Mutating a minibinder against a PadR regulator

The target is the transcription regulator PadR N-terminal domain-containing protein from Synergistaceae.

Target sequence: MRSNNMKKCACRGSFLERFIQPSILLLLNEEPMHGFSILKRLYKSDIMDYSSIDPTGLYRTLKKMEEAGLLASRLETENPLQTKRIYEITQEGRICLVFWKSTLLDYMAKIERLANAIPDKIEDGM

Starting binder sequence: GPQARALRLLRDTLNALAKLLVFLDRSDPRIFGKVKREAQVTGDDMGALFSKVMGNDERLTDADVARLNRIARKTAELVSRAQKLKDAQ

Backbone model:
């Protein structure tokens, strides 16, 4: 059964979380930062609207990217009561970021073709 | 369960505090400076708690829950104070 809630369906442009990895790489290519700083920078983004990102999902994504070798992290213990994990991009991560440019451009081309194939009206005489 | 509830509160508090800090970064310091300074201190505390919990397989100790509850209450207070100041503009 299809959902009739247009506010929650993917057709209303609620898919921005799918591009979160290249956004993380782009941020960390500028400077190392901890997860809360990454979240704040994503919320400030002029490129994409990340205001609905699940913060615990962000951390799990960071862990997955680290396991893939795209990021490295270390514990920063300047204050023993406020230990923070700092992430930084690796050389593999920078290579991946450059490939993301090509991937995104290819997506744009494919999305355009798909959009052009969708009729303006439903065939049942509308 | 209690861990799932704690994780939801962690997520919601992180969201609220991060959005508050983004707003305060853009705000007039003559009006919002006091709230901003308190929010920055709360943000440091939240960042440390977030890092600890995520590094502990997303599990909170009783001390973590108490810390989270304090941060959540402070965050709600700061959001309310910021909203009142904004409405007075």
């Amino acid at each position: 059964m299809r959902s009739n809630n247009m506010k929650k369906c993917a057709c209303r442009g609620s898919f921005l979380e799918r591009f979160i990895q290249p956004s993380i790489l782009l941020l960390l290519n500028e400077e190392p930062m901890h997860g809360f700083s990454i979240l704040k920078r994503l919320y400030k983004s002029d490129i994409m609207d990340y205001s609905s990102i699940d913060p615990t999902g962000l951390y799990r994504t960071l862990k997955k990217m680290e396991e893939a070798g795209l990021l490295a992290s270390r514990l920063e213990t300047e204050n023993p009561l406020q230990t923070k994990r700092i992430y930084e991009i690796t050389q593999e991560g920078r290579i991946c970021l450059v490939f993301w440019k090509s991937t995104l451009l290819d997506y744009m081309a494919k999305i355009e073709r798909l959009a052009n194939a969708i009729p303006d009206k439903i065939e049942d005489g509308m | 369960g209690p861990q799932a509830r704690a994780l939801r509160l962690l997520r919601d508090t992180l969201n609220a505090l991060a959005k508050l800090l983004v707003f305060l970064d853009r705000s007039d310091p003559r009006i919002f400076g006091k709230v901003k300074r308190e929010a920055q201190v709360t943000g440091d505390d939240m960042g440390a708690l977030f890092s600890k919990v995520m590094g502990n397989d997303e599990r909170l100790t009783d001390a973590d829950v108490a810390r989270l509850n304090r941060i959540a209450r402070k965050t709600a207070e700061l959001v309310s104070r910021a909203q009142k100041l904004k409405d007075a503009q």

Every structure and binding outcome described here is computed rather than measured.

Would D44→H, in the binder's second helix, tighten or loosen the grip on the target? Loosen it, the prediction says, so the starting design stays. The aspartate only grazes target Q82 and K84, and the histidine variant cannot be placed reliably. Losing a negative charge near a lysine may be the cost.

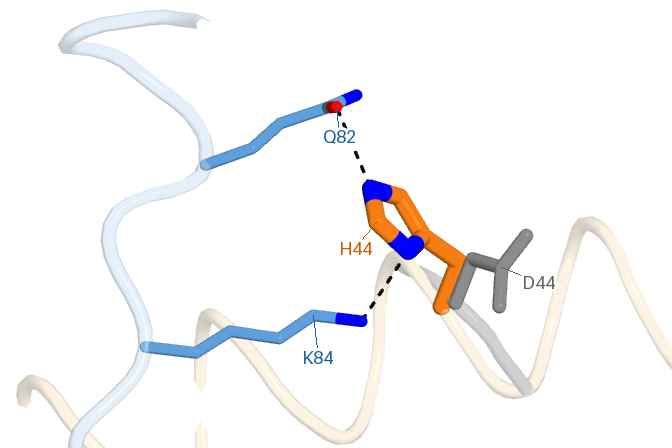
D44→H beside target Q82 and K84, with the old side chain gray, the new one orange and target residues blue. The close-ups each come from a single predicted structure, whose polar contacts are dashed; some don't hold up in repeat predictions, and the text doesn't count them.

Is the F50→M variant, changed in the second helix, a weaker or stronger partner for the target? Much stronger, as modelled, and it becomes the best design so far. Both side chains rest against target Y59, but flexible methionine may fit there more easily than a rigid ring. Elsewhere, binder L14 gains contact with target Y59 and binder V22 with target K40, while some packing is lost, including binder M54 against target T56.

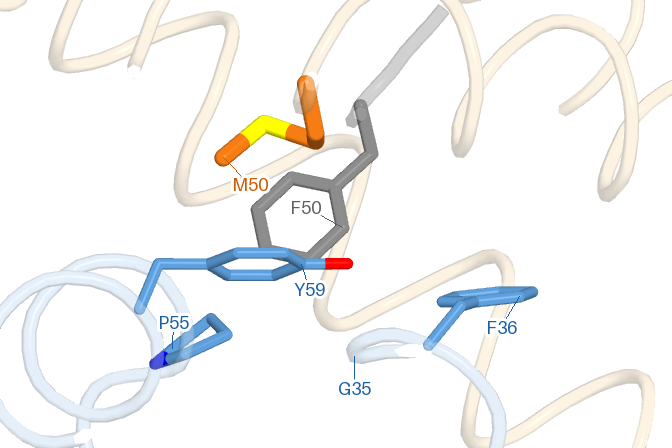
F50→M with target G35, F36, P55 and Y59.

Is binding preserved when D44→A is added to that design? No, predicted binding is reduced, and D44 stays. With M50 in the binder, the aspartate forms a salt bridge to target K84, which alanine merely brushes. Both replacements tried here remove the negative charge, suggesting that it matters.

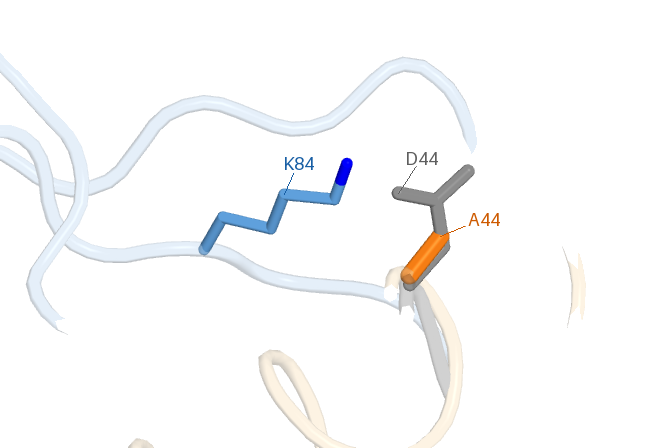
D44→A next to target K84.

Might the L21→R variant, changed in the first helix, be expected to bind more poorly? Yes, far poorer binding is expected, and leucine is retained. It lies against target F36 and K40, whereas the arginine variant has no dependable placement. Plausibly, a positive charge is unwelcome beside a lysine and a hydrophobic ring.

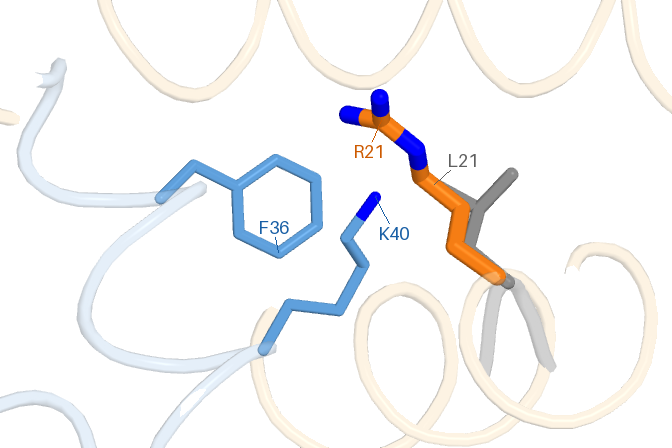
L21→R with target F36 and K40.

Should I prioritize R26→E, in the first helix, when choosing which binders to make? There is no particular reason to; computed binding is about the same, and the mutation is not carried forward. Arginine only skims target K44 and glutamate makes no lasting contact. New contacts elsewhere, including a salt bridge from binder D25 to target K40, bring no clear benefit.

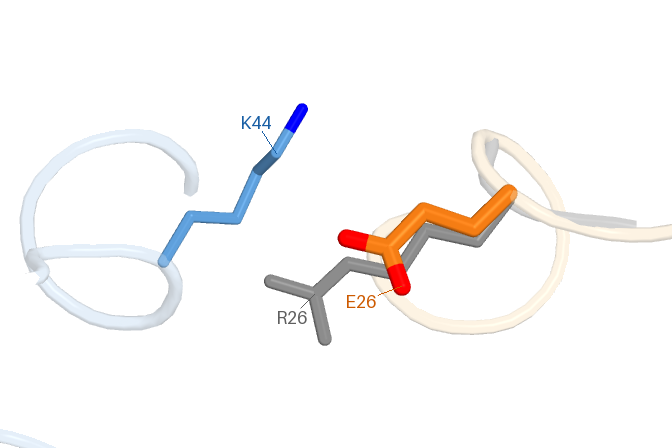
R26→E near target K44.

Would G43→N, in the second helix, tighten or loosen the binder's hold? Loosen it greatly, by prediction, so glycine remains. It sits just within reach of target F36, and with asparagine no trustworthy arrangement emerges. Glycine has no side chain, so it may allow a close approach that larger residues obstruct.

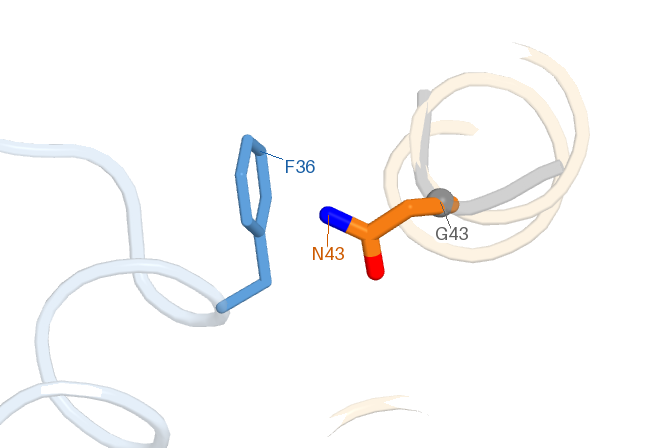
G43→N beside target F36.

Does M54→V, also in the second helix, make a weaker or stronger partner? Weaker, it appears from the prediction, and M54 is kept. Valine preserves the contact with target Y59 and adds one with target K63, so the contacts alone do not explain the decline. Valine branches close to the backbone and generally suits helices less well than methionine, which may contribute.

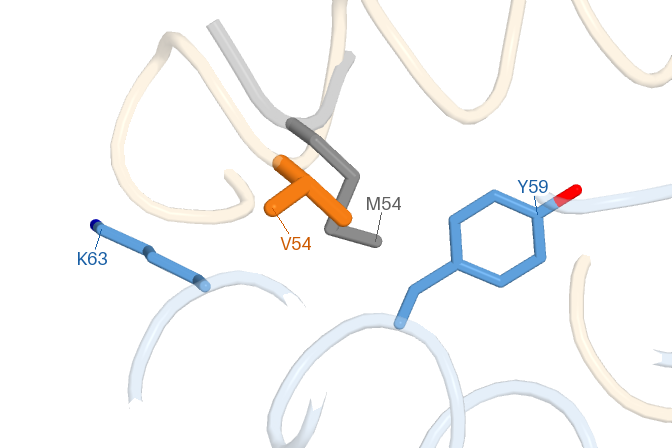
M54→V with target Y59 and K63.

Is binding preserved with G47→L, in the same helix? No, it is predicted to fall sharply, and the mutation is set aside. Glycine makes only glancing contact with target K84, and the leucine variant finds no convincing position on the target. This site lies one turn from binder G43 and may likewise have little room to spare.

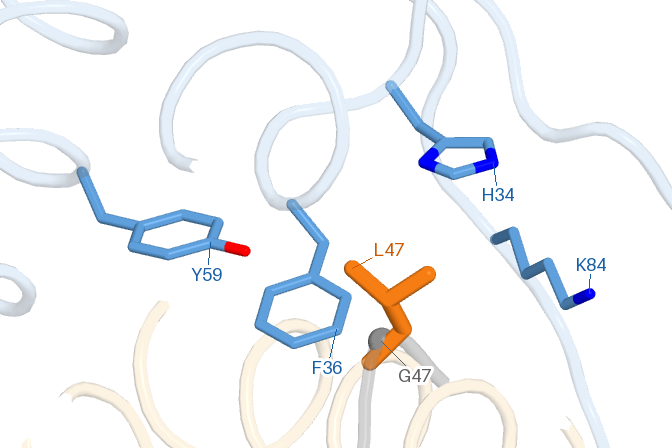
G47→L among target H34, F36, Y59 and K84.

Might the G43→Y variant be expected to bind more poorly? Yes, much poorer binding is expected, leaving the best design so far unchanged. Where glycine hardly meets target F36, tyrosine presses against target H34 and F36 and hydrogen-bonds to target S37. However, binder L21 loses its packing against target F36 and K40. Together with the asparagine result, this suggests that bulk here disturbs the surrounding fit, even when it makes contacts of its own.

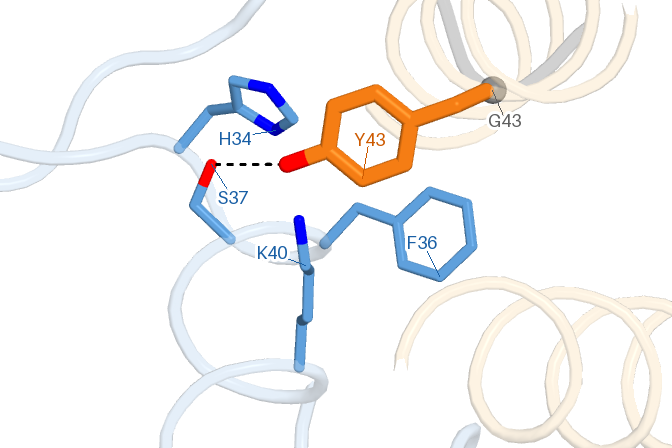
G43→Y with target H34, F36, S37 and K40.

Should I prioritize N15→A, in the first helix? Yes; predicted binding rises, and A15 joins M50 in the best design so far. Asparagine's hydrogen bond to target Y43 gives way to alanine packing against target P55, and binder R11 gains contact with target D54. A small, helix-favoring, nonpolar residue against the proline ring seems worth more than that hydrogen bond.

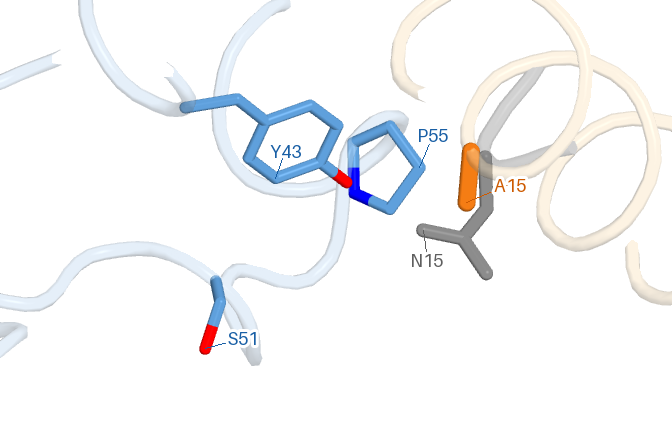
N15→A with target Y43, S51 and P55.

Would L17→T, further along that helix, tighten or loosen the grip? Tighten it, according to the prediction, so this step is carried forward too. Both residues lean on target F36, while binder R11 shifts its packing from target D54 to T56. The contacts offer no clear cause, though the smaller threonine may let the helix settle more comfortably around the ring.

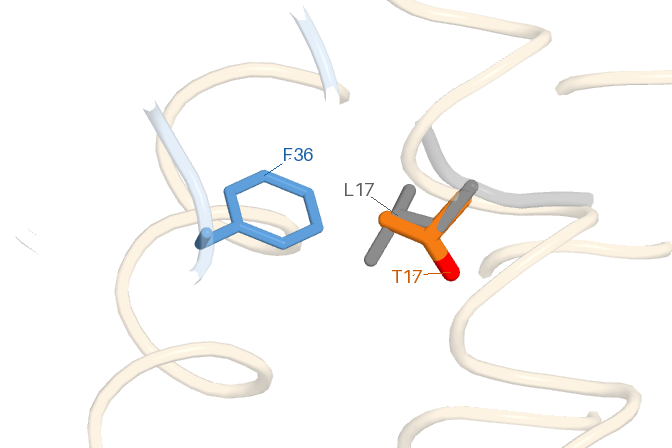
L17→T beside target F36.

Is the A18→W variant, changed at the neighboring position, a weaker or stronger partner? Far weaker, as computed, so alanine stays. It nestles among target F36, L39 and Y43; tryptophan touches these and also reaches target K40, I53 and P55. Meanwhile, binder R11 and A15 lose target P55, and binder L14 loses target L39. The large ring probably wedges the helix out of its seat.

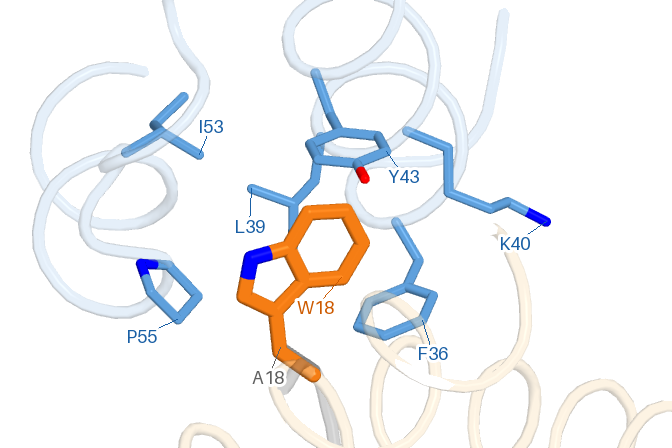
A18→W with target F36, L39, K40, Y43, I53 and P55, the old binder overlaid on the new pose.

Is binding preserved in the T17→W variant? No, modelled binding drops steeply, and threonine is retained. Tryptophan keeps the contact with target F36 and extends to target K40, but binder L14 parts from target L39 and Y59, and binder R11 from target P55. Threonine, leucine and tryptophan fare progressively worse here, consistent with a preference for a small side chain.

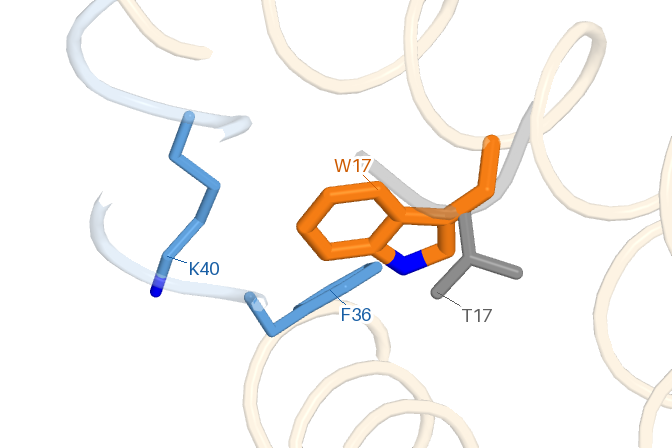
T17→W with target F36 and K40.

Might V22→I, in the first helix, be expected to weaken binding? Yes, poorer binding is expected, so valine remains. Isoleucine keeps valine's contacts with target K40 and K44 and adds target Y43. No lost contact explains the result, although the extra carbon may crowd the site.

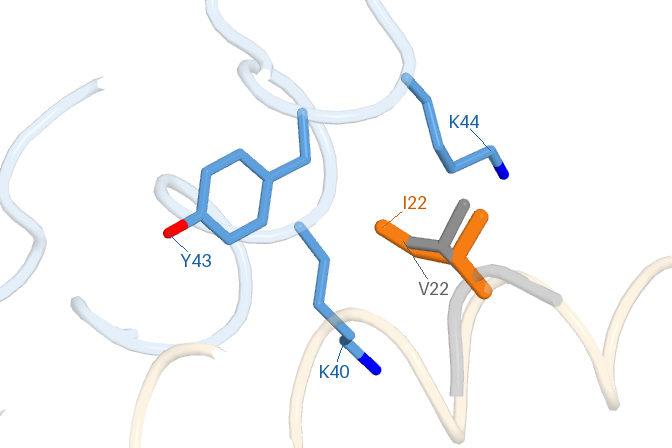
V22→I with target K40, Y43 and K44.

Should I put M54→F high on the list of binders to make? Not especially; predicted binding is essentially unchanged, and methionine stays. It now rests against target Y59 and R60, and phenylalanine touches both, plus target T56. Given the valine result, this position seems to suit longer hydrophobic side chains, whether flexible or aromatic.

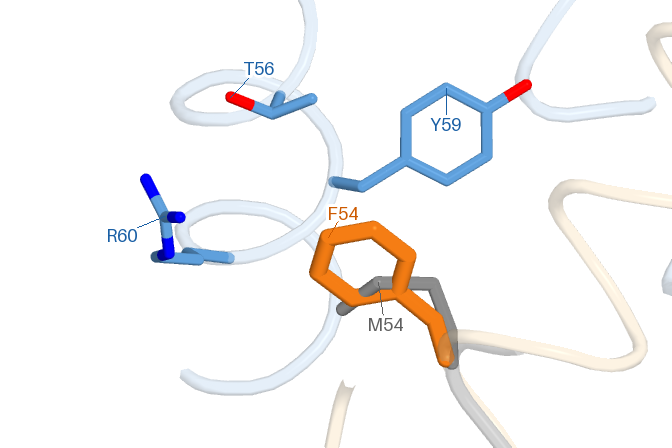
M54→F with target T56, Y59 and R60.

Would L14→K, in the first helix, tighten or loosen the grip on the target? Loosen it severely, the prediction says, and leucine is kept. It fills a patch formed by target F36, L39, P55 and Y59, whereas the lysine variant cannot be positioned with confidence. Burying a charge among these largely nonpolar groups is the likely penalty.

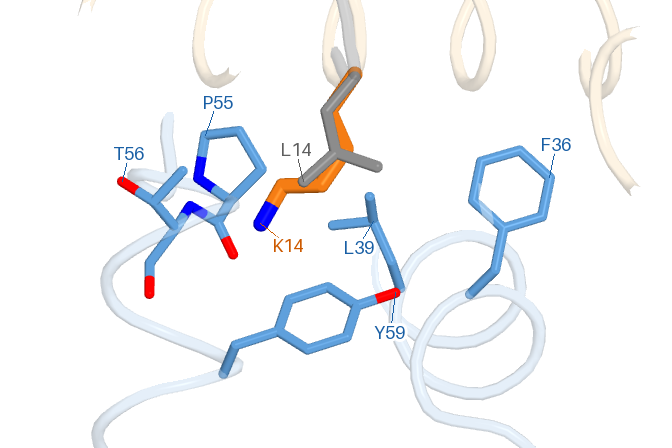
L14→K with target F36, L39, P55, T56 and Y59, the variant overlaid on the earlier design's pose.

The best design overall combines F50→M, N15→A and L17→T. It has a confidently modelled interface and is predicted to bind far better than the starting design.

Its sequence: GPQARALRLLRDTLAATAKLLVFLDRSDPRIFGKVKREAQVTGDDMGALMSKVMGNDERLTDADVARLNRIARKTAELVSRAQKLKDAQ

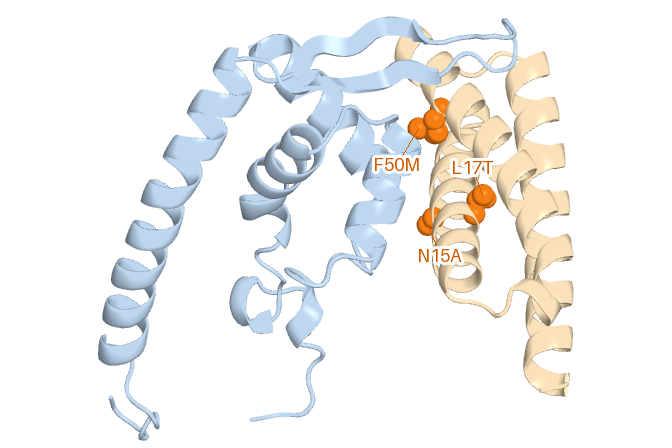
The whole final complex, with the target pale blue, the binder pale orange and side chains that differ from the start as orange spheres.

For this target, the predictions favor a binder whose first helix lays closely fitting, mostly nonpolar side chains over target F36, L39, Y43 and P55. On the binder, that means leucine at 14 and 21, alanine at 15 and 18, a small residue such as threonine at 17, and valine rather than isoleucine at 22. In the second helix, they favor glycine at 43 and 47, and cover target Y59 with methionine at binder position 50 and methionine or phenylalanine at 54.

Around this core, the predictions favor aspartate at binder position 44, facing target K84. The final model also pairs binder D25, D57 and E58 with target K44, K63 and R60, respectively, though no step tests those salt bridges. The changes to avoid, as computed, are positive charge at binder positions 14 and 21, bulky residues at 17 and 18, larger side chains in place of the glycines at 43 and 47, and valine at 54. Extra contacts from a bigger residue are no reason to expect tighter binding when its neighbors lose theirs.